Interviewer: The target is the bacterial toxin HigB-1: MGCLRPPAMRKLQQLHAAATLAFLRAPPGNRLEALRGNRLGQYSIRINDQWRLCFRFDAGNASDVKIVDYH

The starting minibinder is: PSDDRLLELAWRESLEMSREAPVTLRLHREGGRPVVDVIVVDRADLAERYLPLARRAASDLDLEVTARRAERDGRPVYVFRIRRRPR

The two are predicted to dock like this:
């Protein structure tokens, strides 16, 4: 009896638990990035080769969270 | 921590609705307890269609969903707030 969680769920859990943005730099595979252009003020962390979480972050709260297709 | 049921429900609802409208999540805590919002922008019809589905799914996971209408930048938003059932 196994319950496999998709990588997206693990990343959402990490985001939900993060007290500060710096917590999201680990593990390094998150590839935390500050976004540019029309996403200025947002960040992303990598879910896998196809997907990233994009979000705003303030005082331990993540807002405007969505999953975007990396492809 | 065991936030996975809240996030699983929020993820599934956001995927379904995002096919038709902008949907985002808000991940936060109230009184130290995890809370997840699924936020539908500017589509009351979509919110009305999916709210009963979300409530049914939440009941199966021992969660509760409350819904509210709010405004953000002059546009209506519909917030499905997901919490663990209080006890």
């Amino acid at each position: 009896m196994g319950c496999l969680r998709p990588p997206a769920m693990r990343k959402l859990q990490q985001l939900h638990a993060a007290a500060t943005l710096a917590f999201l730099r680990a593990p390094p595979g998150n590839r935390l990035e500050a976004l540019r252009g029309n996403r200025l003020g947002q960040y992303s962390i990598r879910i896998n080769d196809q997907w990233r979480l994009c979000f705003r972050f303030d005082a331990g709260n993540a807002s405007d969270v969505k999953i975007v297709d990396y492809h | 921590p065991s936030d996975d049921r809240l996030l699983e429900l929020a993820w599934r609802e956001s995927l379904e609705m995002s096919r038709e409208a902008p949907v985002t999540l808000r991940l936060h805590r109230e009184g130290g307890r995890p809370v997840v919002d699924v936020i539908v922008v500017d589509r009351a019809d979509l919110a009305e269609r999916y709210l009963p589905l979300a409530r049914r799914a939440a009941s199966d996971l021992d969660l509760e969903v409350t819904a509210r209408r709010a405004e953000r930048d002059g546009r209506p938003v519909y917030v499905f707030r997901i919490r663990r059932r209080p006890r």

Designer: Every structure and outcome here is a computed prediction, not a measurement.

Interviewer: Take binder Arg29 to Met with Val36 to Arg. Is predicted binding up, down or flat?

Designer: Far down, so the starting design remains the template, our best so far. Both strand residues only graze target His16, with Arg29 also brushing target Ala17 and Asn61. The variant has no reliable placement, which such light contacts don't explain.

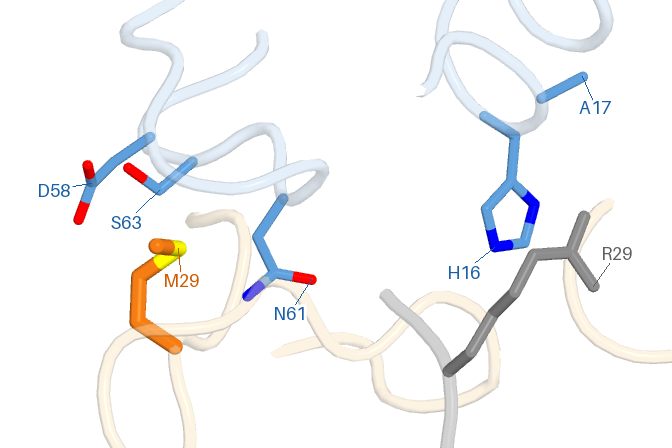
Arg29 to Met near target His16, Ala17 and Asn61, with the old side chain gray, the new one orange and target residues blue. In every panel, a dashed line is a polar contact in that particular model; the text counts only contacts that most of the models share.

Interviewer: How would you sort binder Leu27 to Phe: stronger, weaker or no change?

Designer: Weaker in the prediction, so the template stays. Leu27, on the first strand, sits against target Leu15, His16, Ala62 and Val65. Phe keeps the backbone hydrogen bond to Ala62 but loses Val65, and binder His28 lets go of target His16 and Asn61. The ring may be too bulky here.

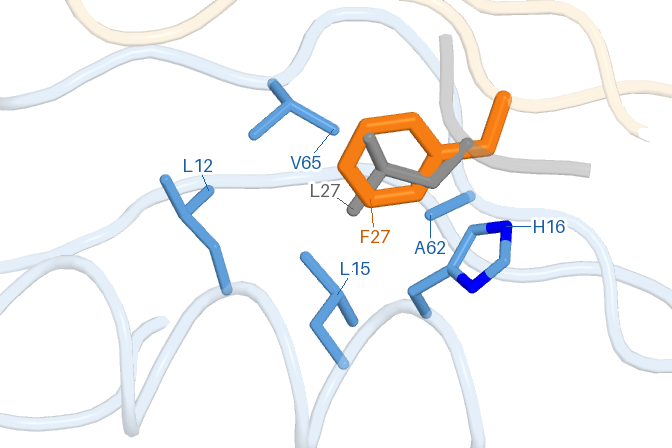
Leu27 to Phe among target Leu15, His16, Ala62 and Val65.

Interviewer: Might a binder with Asp4 to Tyr and Arg29 to Val bind more poorly?

Designer: Yes, much poorer binding is expected, and neither is kept. Tyr removes the charge behind loop residue Asp4's salt bridge to target Arg5, while Val replaces a marginal contact. No dependable pose emerges, and either replacement could be responsible.

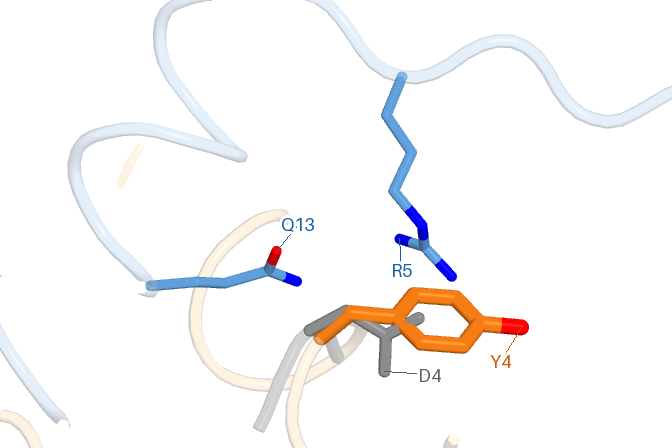
Asp4 to Tyr, laid onto the template's pose, with target Arg5 and Gln13.

Interviewer: Does binder Arg19 to Pro leave binding unchanged?

Designer: No, predicted binding rises sharply, and this becomes the template. Arg19, in a loop, has no lasting contact. Pro nestles against target Trp51, Ile67, Val68 and Asp69, with a backbone hydrogen bond to Lys66. Binder Trp11, Met17 and Thr24 also gain contacts with target Arg5, Ile67 and Lys66, respectively. Proline's rigid, nonpolar ring probably shapes the loop while covering a largely hydrophobic patch.

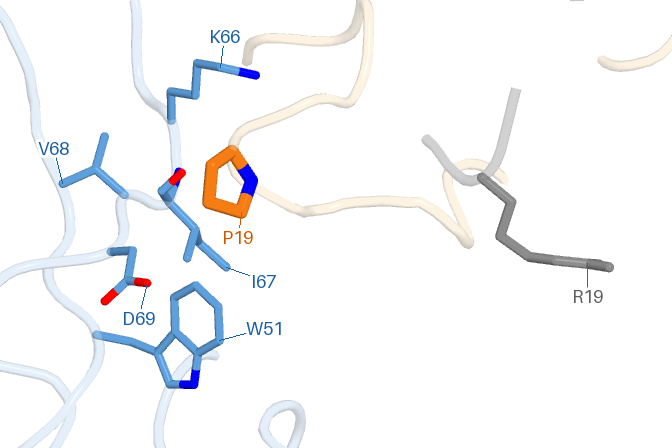
Arg19 to Pro with target Trp51, Lys66, Ile67, Val68 and Asp69.

Interviewer: Up, down or flat after binder Leu25 to Lys and His28 to Gln?

Designer: Far down computationally, with no trustworthy pose, so both are dropped. In the template's first strand, Leu25 touches target Leu12 and pairs its backbone with target Asp64 and Val65, while His28 meets target His16 and Asn61. A charge beside Leu12 is plausibly costly, though this design doesn't isolate it.

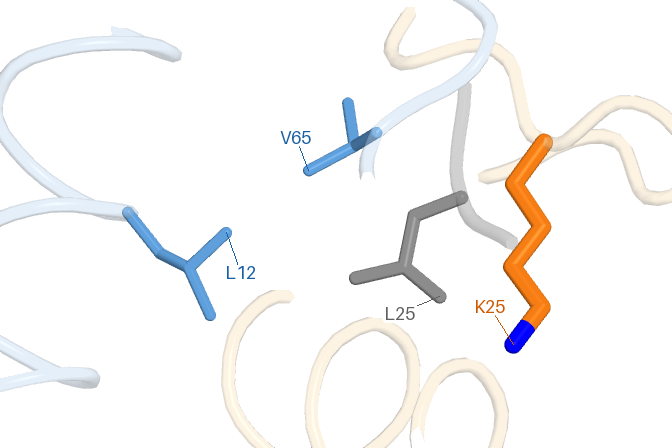
Leu25 to Lys beside target Leu12 and Val65.

Interviewer: Which bin for binder Leu25 to Ile plus Leu27 to Ile: stronger, weaker or no change?

Designer: Much weaker, as modelled, and the template stands. The binder sits differently, and neither isoleucine holds the target, whereas the leucines supply both packing and backbone pairing. Isoleucine is similarly greasy but branches nearer the backbone, so shape seems to matter at one or both positions.

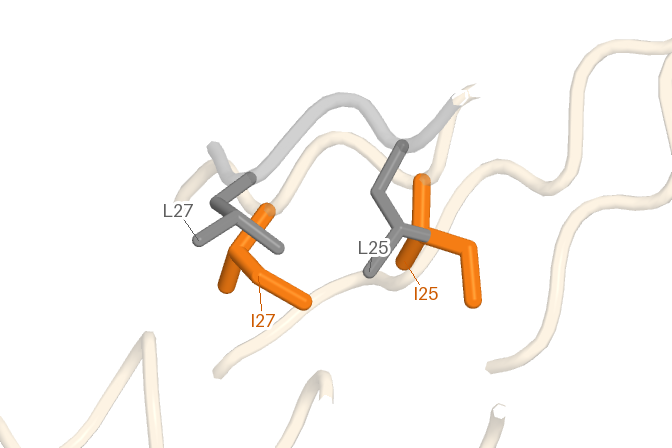
Leu25 to Ile and Leu27 to Ile, with the template laid onto the new pose.

Interviewer: Would you expect poorer binding from binder Pro22 to Asp?

Designer: Yes, far poorer in the prediction, so Pro22 stays. This loop proline has no stable contact, and Asp gains a salt bridge to target Lys66. But binder Met17 and Pro19 both lose target Ile67, and Pro19 also loses Trp51. Pro22 may hold the loop in shape for that packing.

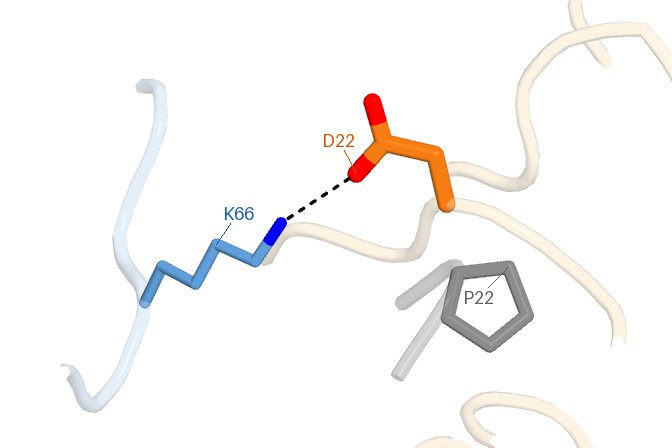
Pro22 to Asp beside target Lys66.

Interviewer: Is binding unchanged by binder Trp11 to Arg with His28 to Thr?

Designer: No, predicted binding plunges, and neither carries forward. From its loop, Trp11 covers target Arg5, Ala8, Met9, Leu12 and Ile67. The variant finds no convincing pose. Arginine likely suits that mostly nonpolar surface badly, but replacing His28 may contribute too.

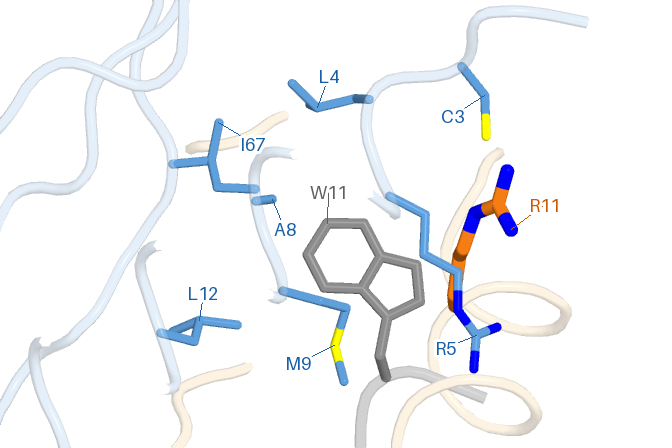
Trp11 to Arg, laid onto the template's pose, with target Arg5, Ala8, Met9, Leu12 and Ile67.

Interviewer: Binder Leu25 to Asp: up, down or flat?

Designer: Steeply down in the model, so Leu25 remains. The binder can't be placed with confidence. This single replacement suggests that the strand needs a nonpolar side chain against target Leu12, where burying a carboxylate would mean stripping away its water.

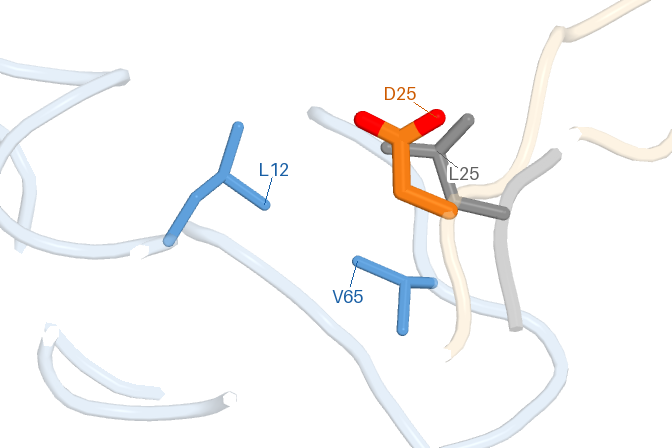
Leu25 to Asp, laid onto the template's pose, near target Leu12 and Val65.

Interviewer: Sort binder Trp11 to Gln with Ala21 to Gln: stronger, weaker or the same?

Designer: Predicted to be much weaker, so both are set aside. Gln lacks Trp11's broad aromatic face, and loop residue Ala21 makes a backbone hydrogen bond to target Lys66 in the template. The variant has no credible pose, and the two effects can't be separated.

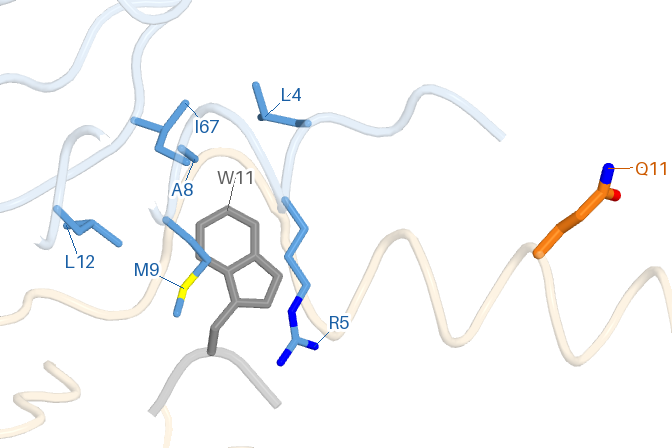
Trp11 to Gln, laid onto the template's pose, with target Ala8, Met9, Leu12 and Ile67.

Interviewer: Might binder Val77 to Ala weaken binding?

Designer: Yes, a large loss is expected, and Val77 is retained. Neither residue engages the target from the fourth strand. Yet binder Leu25 loses target Leu12, and binder Val35 loses its backbone hydrogen bond to target His16. Valine may support the fold behind the interface.

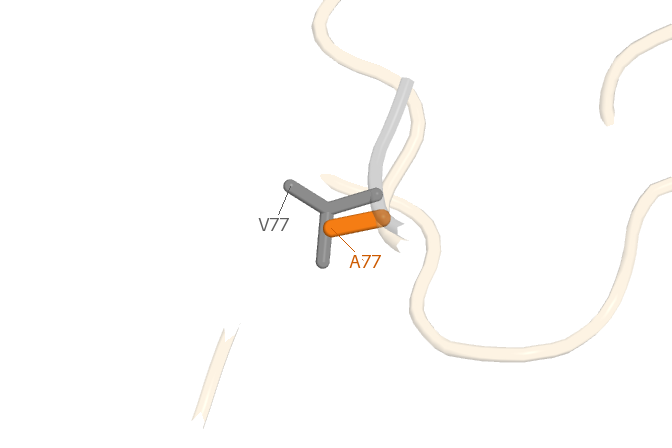
Val77 to Ala in the binder.

Interviewer: Does binding stay the same with binder Glu20 to Tyr?

Designer: No, computed binding falls a long way, and the template holds. Neither side chain has a steady partner on the target, but binder Pro19 loses target Trp51 and Ile67, and binder Met17 also loses Ile67. The effect looks indirect, perhaps through the shape of their shared loop.

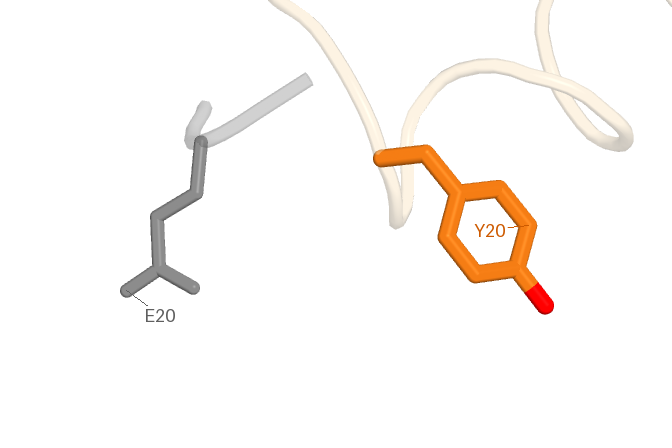
Glu20 to Tyr, with the template laid onto the new pose.

Interviewer: Does binding go up, go down or stay flat with binder Met17 to Lys?

Designer: Down, by prediction, so Met17 stays. It leans on target Ile67 from the loop, whereas Lys makes no lasting contact. Binder Trp11 and Leu25 also lose target Leu12, and binder Pro19 loses target Val68, so the charge may unsettle the surrounding packing.

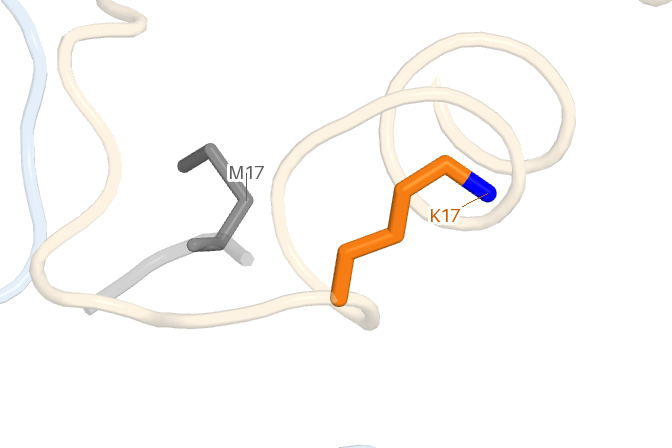
Met17 to Lys, with the template laid onto the new pose.

Interviewer: Stronger, weaker or no change for binder Pro19 to Leu with Ala21 to Gln?

Designer: Far weaker in the model, and neither is adopted. Both positions lose their backbone hydrogen bonds to target Lys66, and Leu takes over none of proline's packing. Binder Met17, Thr24 and Leu25 lose contacts too. That fits a need for proline's rigidity, although Gln21 could share the blame.

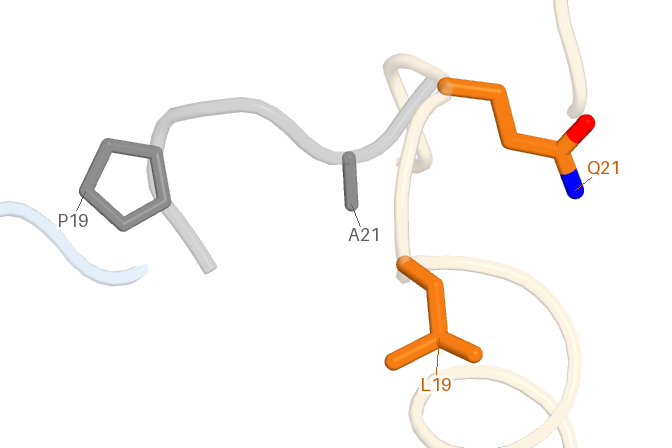
Pro19 to Leu and Ala21 to Gln, with the template laid onto the new pose.

Interviewer: Could binder Leu27 to Ser make binding poorer?

Designer: Yes, much poorer binding is predicted, with no settled pose, so Leu27 stays. Small, polar serine presumably can't fill the space leucine occupies among target Leu15, His16, Ala62 and Val65. Taken with Phe, it suggests a preference for a medium-sized hydrophobic side chain.

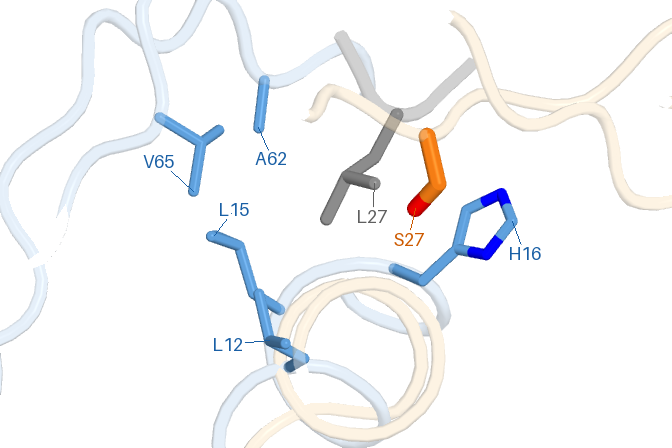
Leu27 to Ser, laid onto the template's pose, among target Leu15, His16, Ala62 and Val65.

Interviewer: Does binder Leu25 to Glu leave binding as it is?

Designer: No, expected binding drops heavily, and the template is kept. Glu reaches farther than Asp, yet it also gives no reliable pose. Every design with a charge here fares badly, consistent with target Leu12 needing a nonpolar neighbor.

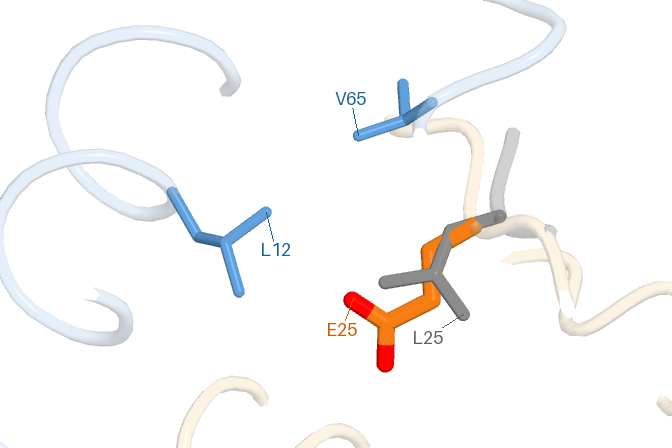
Leu25 to Glu, laid onto the template's pose, near target Leu12 and Val65.

Interviewer: Up, down or flat for binder Glu8 to Asp with Arg26 to Lys?

Designer: Up in the prediction, and both enter the template. On the first helix, Glu8 only skims target Arg5 and Met9, while the shorter Asp forms a salt bridge with Arg5. On the strand, Lys26 rests against target Ser63 as Arg did. The bridge is a plausible cause, but neither replacement is tested alone. Binder Met17 loses target Ile67, so that contact appears dispensable.

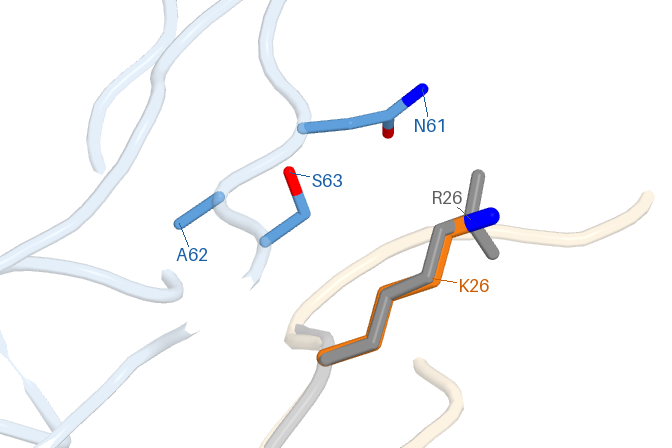
Arg26 to Lys near target Asn61, Ala62 and Ser63.

Interviewer: Where does binder Ala67 to Ser belong: stronger, weaker or no change?

Designer: No real change is predicted, so the template keeps Ala. Neither residue makes steady target contact from the third strand, which may be why an added hydroxyl is tolerated.

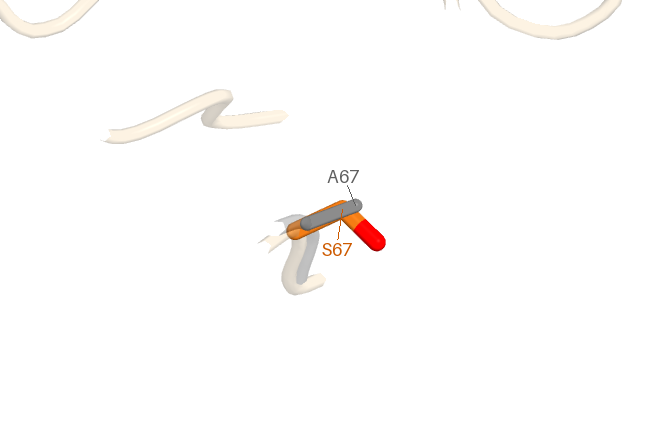
Ala67 to Ser in the binder.

Interviewer: Which design comes out best overall?

Designer: The one carrying Glu8 to Asp, Arg19 to Pro and Arg26 to Lys. Its interface is confidently modelled, and it is predicted to bind far better than the start.

Its sequence is: PSDDRLLDLAWRESLEMSPEAPVTLKLHREGGRPVVDVIVVDRADLAERYLPLARRAASDLDLEVTARRAERDGRPVYVFRIRRRPR

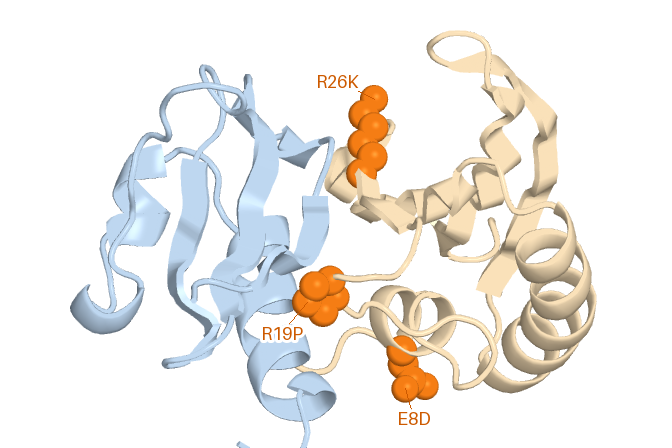
The final complex, with the target pale blue, the binder pale orange and side chains that differ from the start as orange spheres.

Interviewer: What does this target want from a binder?

Designer: The predictions favor a strand that pairs its backbone with target Ala62, Asp64 and Val65, carrying Leu25 against target Leu12 and Leu27 against target Leu15, His16 and Val65. They also favor a large aromatic, binder Trp11, spanning the target's helix and Ile67.

The clearest gain comes from binder Pro19, which covers target Ile67 and Val68 while its backbone, along with those of binder Ser18 and Ala21, hydrogen-bonds to target Lys66. Complementary charges accompany this packing, with binder Asp8 meeting target Arg5 and binder Arg72 meeting target Asp64.

In the binder, the predictions disfavor charge at positions 17 and 25, a bulky ring or small polar residue at 27, and isoleucines at 25 and 27 together. They also argue for keeping Glu20, Pro22 and Val77, which seem to support the interface indirectly, and against trading hydrophobic packing for a new salt bridge.